The starting design is a nanobody directed at bacterial ribosome-binding factor A.

Starting design: QVQLQESGGGLVQPGGSLRLSCAASGSISSDNDMGWYRQAPGKQREPVAISLSDGSGVYAEPVKGRFTISRDNAQNKVYLQMNSLKPEDTAVYYCWLYDLGTARHSWGQGTQVTVSS

Target: METQRQKKISSLIQKEVANLISADLRRGGSKNLVISVTQARVSPDLSLCKIYLSIFPSKVSSENLSLIQSNAPRIKHDLSGVLKNHLRKVPELAFFLDDSLDYIDSVEDSIQNPDNPIRG

Folding the sequences together gives this model.
């Protein structure tokens, strides 16, 4: 269960990370893959945010996940401007592939979105 | 919210063709990706083909050269032309939209494609 503040912060992070990833792909001319942010979940103490990604085609998913994770400090830095009026400190970011939906955070997702297994 | 409506599914013989259509309605940012996922019996839903807002497409390996995705941005529609269909293409095909302005995902209800002799 997320508090109202957790939901607000998670939503802001999801939107801004999605924008940052999309901008990097389009600037680099990458038309051979699609990356979407399916979910962001910030911890109750707001110290960590788990970010779930769908990467297509699947054969490049591990490589691109690793690249995004290695770029997490830059993404965190870029988030600081967006989050400065909401948090004193930007959460640490951890990135995961969205191929284990229900078994990572299953209770909330199965109750709220039973017909959409990839929950945004 | 966004609503997606698929059409064009059906039963077809191997080697045949089908054209799927999906219309999106509701509040949608101009920068969005649209495409198709499929789910075969006993399998997880998987992406098939996705069109970026500029019309360029990304394809799953098993469908490259056989399927072509296209879109009409003015009408918020996406199309999947499926040629040289194989029994392995049998699945429920779901329209999908990712709104880059809101980071929201939307799904259609699915249309059945069955390839059987």
């Amino acid at each position: 269960m997320e508090t109202q503040r957790q939901k607000k912060i998670s939503s802001l992070i999801q939107k801004e990370v999605a924008n940052l990833i999309s901008a990097d792909l389009r600037r680099g001319g990458s038309k051979n893959l699609v990356i979407s942010v399916t979910q962001a979940r910030v911890s109750p103490d707001l110290s960590l945010c788990k970010i779930y990604l769908s990467i297509f085609p699947s054969k490049v998913s591990s490589e691109n996940l690793s690249l995004i994770q290695s770029n997490a400090p830059r993404i965190k830095h870029d988030l600081s401007g967006v989050l400065k009026n909401h948090l004193r400190k930007v959460p640490e970011l951890a990135f995961f592939l969205d191929d284990s939906l229900d078994y990572i955070d299953s209770v909330e997702d199965s109750i709220q979105n039973p017909d959409n297994p990839i929950r945004g | 919210q966004v609503q997606l409506q698929e059409s064009g599914g059906g039963l077809v013989q191997p080697g045949g063709s089908l054209r799927l259509s999906c219309a999106a309605s509701g509040s949608i940012s101009s920068d969005n990706d649209m495409g198709w996922y499929r789910q075969a019996p006993g399998k997880q839903r998987e992406p098939v083909a996705i069109s970026l807002s500029d019309g360029s497409g990304v394809y799953a390996e098993p469908v490259k050269g056989r399927f072509t995705i296209s879109r009409d941005n003015a009408q918020n529609k996406v199309y999947l032309q499926m040629n040289s269909l194989k029994p392995e293409d049998t699945a429920v095909y779901y329209c999908w939209l990712y709104d880059l302005g809101t980071a929201r995902h939307s799904w259609g209800q699915g249309t059945q494609v069955t390839v059987s002799s």

Every structure and binding effect here is a computed estimate, not a measurement.

The binder's P47, I50, V58 and A60 gather around target F56, with I50 and V58 also covering target V34. In CDR3, Y98 and H105 hydrogen-bond to the backbone of target V37, and A103 forms a backbone hydrogen bond with target Q14. In CDR1, D31 and D33 make salt bridges with target R26. This design is the first baseline, and each candidate is built on and compared with the baseline of the moment.

Is a gain, a loss or no change in binding predicted from Y98G?

Result: A large loss. The tyrosine lies against target S36 and bonds to the V37 backbone. Glycine has no side chain to do either job, and the candidate finds no reliable placement.

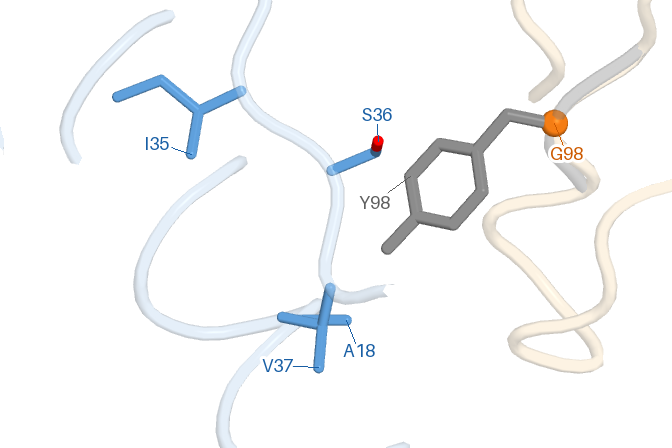
Y98G laid onto the baseline pose near target S36 and V37, with the old side chain gray, the new one orange and target residues blue. The close-ups each come from a single predicted structure, whose polar contacts are dashed; the text goes by what most predictions agree on, which may be fewer bonds.

If the Y98F candidate were made, would it be expected to lose grip on the target?

Result: Yes, its predicted grip loosens greatly. Phenylalanine keeps the ring but lacks the hydroxyl, and no dependable pose emerges. This suggests that the hydrogen bond to target V37 matters and that a ring alone is insufficient.

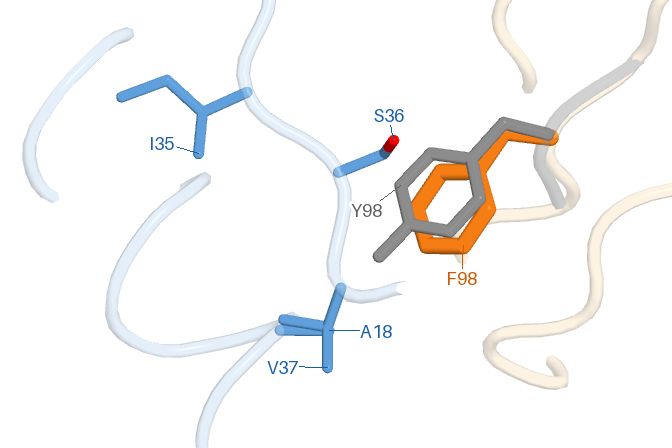
Y98F laid onto the baseline pose beside target A18, I35, S36 and V37.

Is the interaction likely to be reinforced by G101V with R104Q?

Result: Yes, strongly reinforced in the prediction, and this becomes the baseline. Binder G101 grazes target K15, while valine grazes both K15 and N19. Neither residue at binder position 104 holds a steady contact. Such light contacts do not explain the gain, and neither swap can be credited alone.

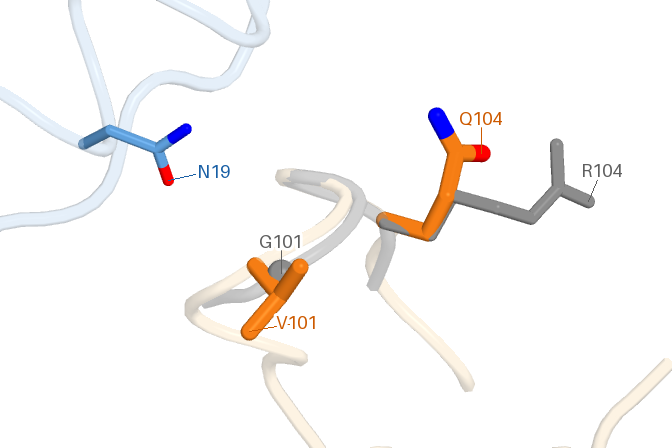
G101V and R104Q, shown with target N19.

Relative to the baseline, is the candidate with D33N and L52I predicted to bind more tightly or more loosely?

Result: More tightly, and both swaps are kept. In the baseline they are made on, binder D33 no longer pairs with target R26 and only brushes V34, as does asparagine. Leucine and isoleucine at binder position 52 both rest against target V34, so the contacts leave the improvement unexplained.

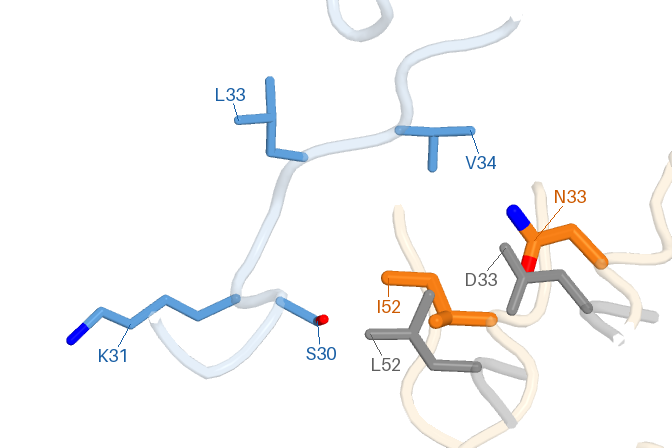
D33N and L52I near target S30, K31, L33 and V34.

Does A103P bring a gain, a loss or no change in modelled binding?

Result: A large loss. Proline retains the backbone hydrogen bond and packing with target Q14 and adds contact with K15 and A18, but binder H105 loses its bond to the target V37 backbone. The rigid ring may distort CDR3, outweighing the extra packing.

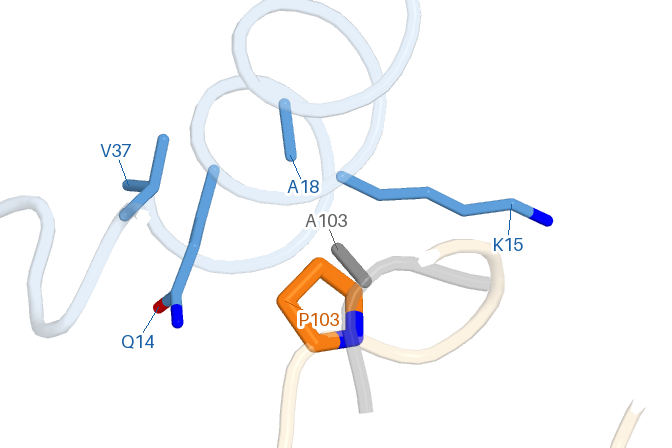
A103P beside target Q14, K15, A18 and V37.

Would a candidate carrying I52L and A103V be expected to lose grip?

Result: Yes, its computed grip is far looser. Binder L52 only skims target V34, where isoleucine packs. V103 meets target K15 and A18 but gives up the hydrogen bond and packing with Q14. As with proline, position 103 may resist extra bulk, though the reversal at 52 could share the blame.

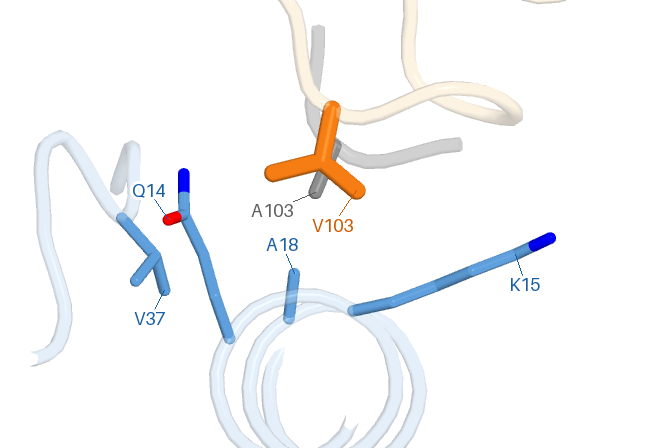
A103V beside target Q14, K15, A18 and V37.

Is L100F likely to reinforce the interaction?

Result: Yes, it is predicted to, and F100 joins the baseline. Leucine hardly reaches target N19 and S22, whereas phenylalanine settles against A18 and S22. Binder D31 gains a hydrogen bond to target S22, binder Y98 adds packing with target V37, and binder A103 with target K15. The broad ring probably seats the loop better on the helix. Binder H105 loses its bond to target V37 here too, so that loss alone is unlikely to explain A103P.

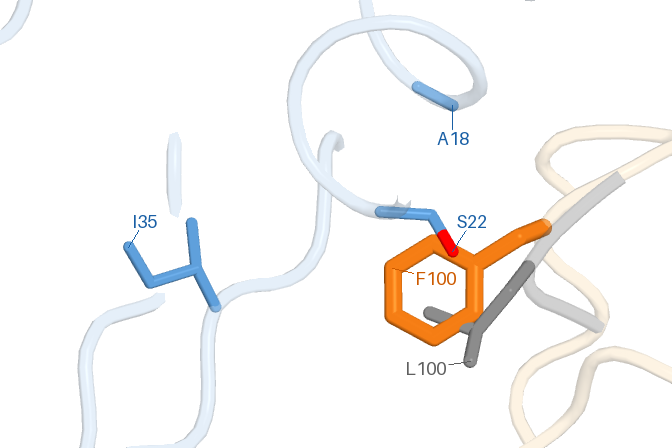
L100F near target A18, S22 and I35, with the previous binder laid onto the new pose.

With F100 in place, is the Y98F candidate modelled as a tighter or a looser binder?

Result: Far looser. The tyrosine now packs against target S36 and V37 while bonding to the V37 backbone. Without its hydroxyl the pose is again uncertain, so the neighbouring F100 apparently cannot compensate.

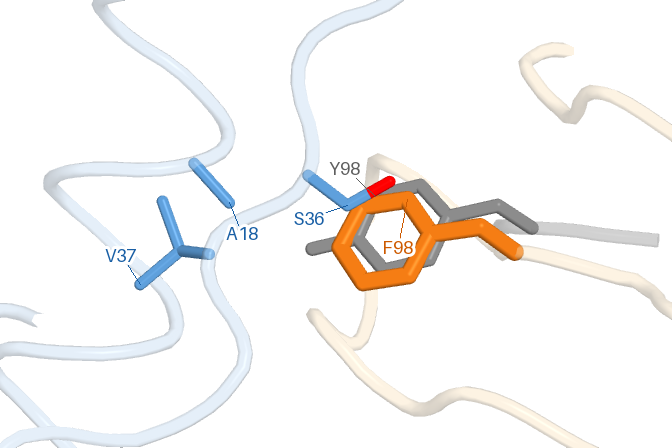
Y98F with target A18, S36 and V37.

Gain, loss or no change in predicted affinity from D54N with V58G?

Result: A large loss. Binder D54 has no lasting contact in the baseline, but V58 sits among target N32, V34, F56 and P57. The candidate has no clear docking position. Stripping valine from this largely nonpolar patch is the likelier cause, although the swaps are not tested separately.

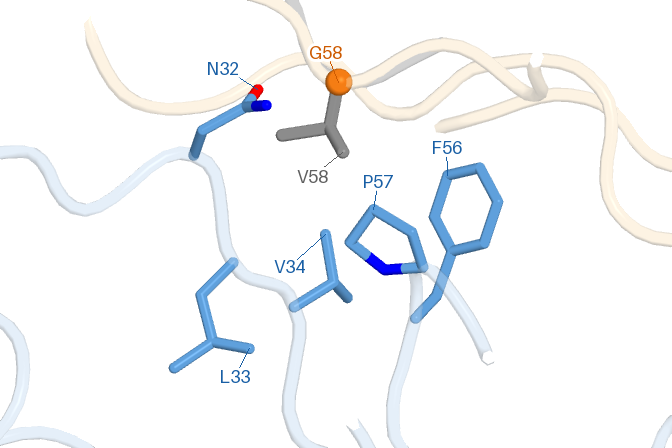
V58G laid onto the baseline pose near target N32, V34, F56 and P57.

If D31N and F100L were made together, would the binder lose grip?

Result: Yes, its grip is predicted to loosen. Neutral N31 merely grazes target R26, losing aspartate's salt bridge there and its hydrogen bond to S22. Binder L100 keeps contact with target S22 but not A18. The pose shifts: binder H105 regains its bond to target V37, while binder Y98 loses its packing there and binder Y37 and W96 come off target L101. Both swaps plausibly contribute.

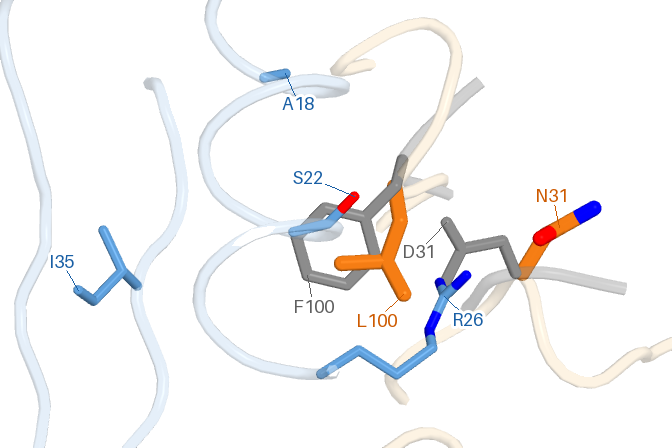
D31N and F100L with target A18, S22, R26 and I35.

Are D54V and Y98L together likely to reinforce the interaction?

Result: No, they are predicted to undermine it severely. Binder D54 has no steady partner to lose, while leucine at 98 cannot reproduce tyrosine's hydrogen bond to target V37. No trustworthy pose is found, and the earlier swaps at 98 make Y98L the main suspect.

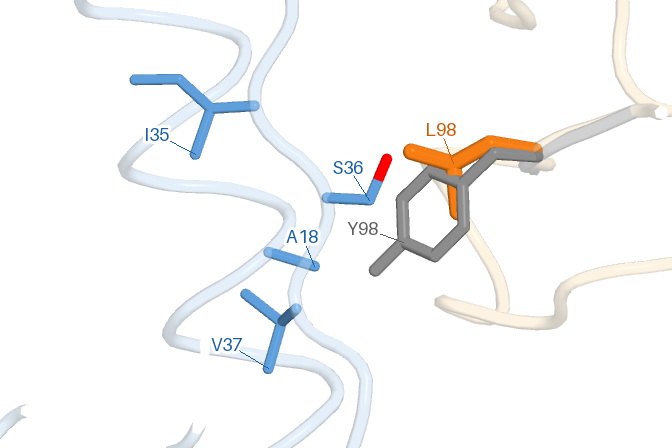
Y98L laid onto the baseline pose beside target A18, I35, S36 and V37.

Against the baseline, is tighter or looser binding expected from Y98Q with F100L?

Result: Much looser. Glutamine hydrogen-bonds to target S36 and the I35 backbone, in place of tyrosine's packing and its bond to V37. Binder L100 only brushes target N19 and S22. Binder D31 also loses its bond to target S22, and binder A103 its hold on target Q14. Other hydrogen bonds to the strand seem a poor substitute for what the two rings provide.

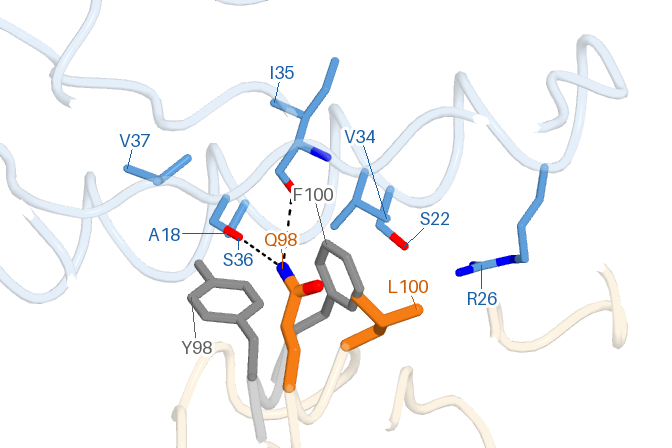
Y98Q and F100L with target A18, S22, I35, S36 and V37.

Is the computed effect of Y59S with Y98L a gain, a loss or no change?

Result: A large loss. Binder Y59 makes only glancing contact with target F56, whereas Y98 is closely engaged with target S36 and V37. The candidate cannot be placed with confidence. Losing Y98 could account for this, leaving the effect of Y59S unknown.

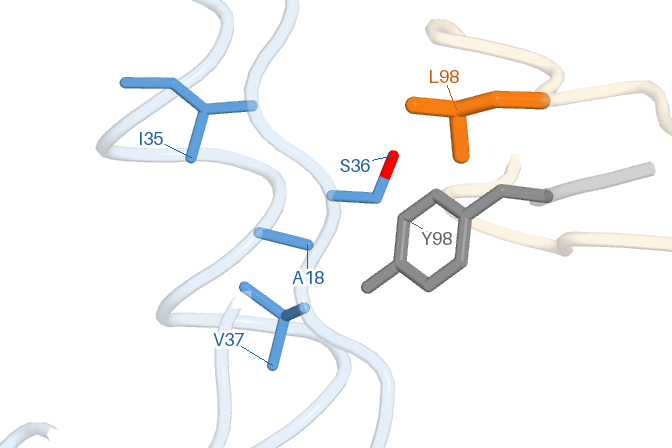
Y98L with target A18, I35, S36 and V37.

Would I50M with Y59R be expected to cost the binder grip?

Result: Yes, a great deal in the prediction. Binder I50 lies against target V34 and F56, and binder Y59 skims target F56. The candidate has no well-defined pose. Flexible methionine may fit this patch less well, or arginine's charge may be unwelcome beside it; the pair cannot tell us which.

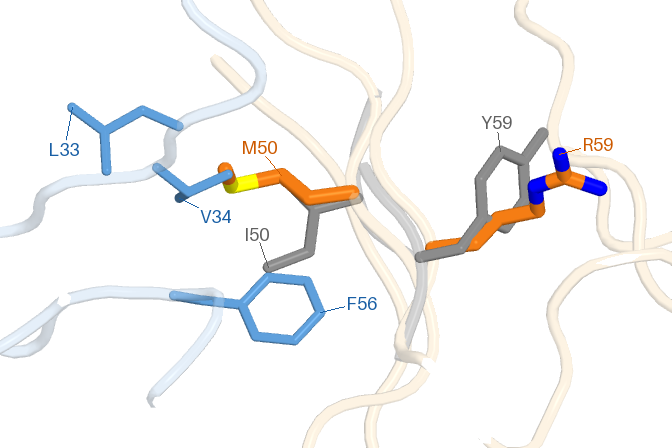
I50M and Y59R laid onto the baseline pose near target L33, V34 and F56.

Is the interaction likely to be strengthened by D31L?

Result: No, it is predicted to be much weaker. Aspartate hydrogen-bonds to target S22 and pairs with the positive charge of R26. Leucine's side chain can do neither, and the binder's placement becomes unreliable. Together with the D31N candidate, this points to a need for negative charge here.

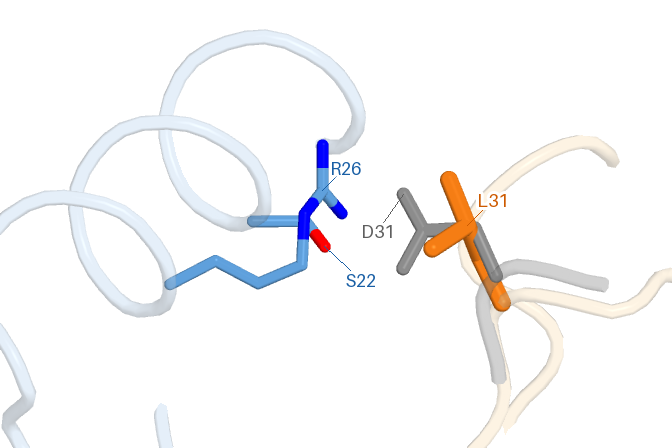
D31L beside target S22 and R26.

Compared with the baseline, is the candidate with Y98H and F100L predicted to be a tighter or a looser binder?

Result: Far looser. Histidine is aromatic and can hydrogen-bond, but may be too short to reach the target V37 backbone as tyrosine does. F100L also removes the ring lying on target A18 and S22. With no convincing pose, the two effects cannot be separated.

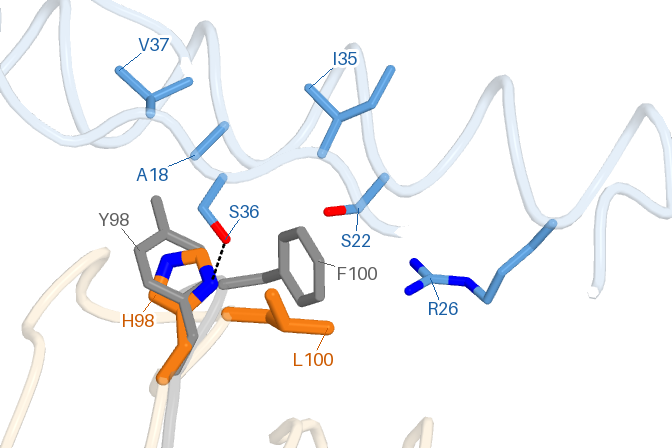
Y98H and F100L with target A18, S22, R26, I35, S36 and V37.

The best design overall is the L100F candidate, which carries D33N, L52I, L100F, G101V and R104Q. It is predicted to bind far better than the starting design, with a confidently modelled interface.

Final design: QVQLQESGGGLVQPGGSLRLSCAASGSISSDNNMGWYRQAPGKQREPVAISISDGSGVYAEPVKGRFTISRDNAQNKVYLQMNSLKPEDTAVYYCWLYDFVTAQHSWGQGTQVTVSS

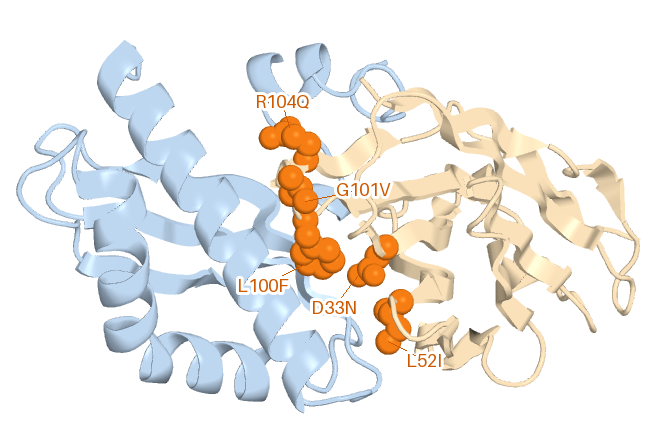
The whole final complex, with the target pale blue, the binder pale orange and side chains that differ from the start as orange spheres.

Against this target, the predictions most consistently favor tyrosine at binder position 98, its ring on target S36 and V37 and its hydroxyl within reach of the V37 backbone. Along the target helix, they favor phenylalanine at binder position 100 for A18 and S22, aspartate at 31 for S22 and R26, and a small alanine at 103 for Q14 and K15.

The target patch around V34 and F56 appears to suit branched nonpolar side chains, as in binder I50 and V58. Binder Y37, W96, H105 and W107 surround target L101 in the final model, though no swap tests them. Binder N33 with I52, and V101 with Q104, are supported only as pairs.

The predictions argue against replacing binder Y98, even with phenylalanine, removing the charge at 31, or putting proline at 103. Less certainly, because the swaps come in pairs, they also discourage valine at 103 and disturbing the nonpolar contacts at 50 and 58.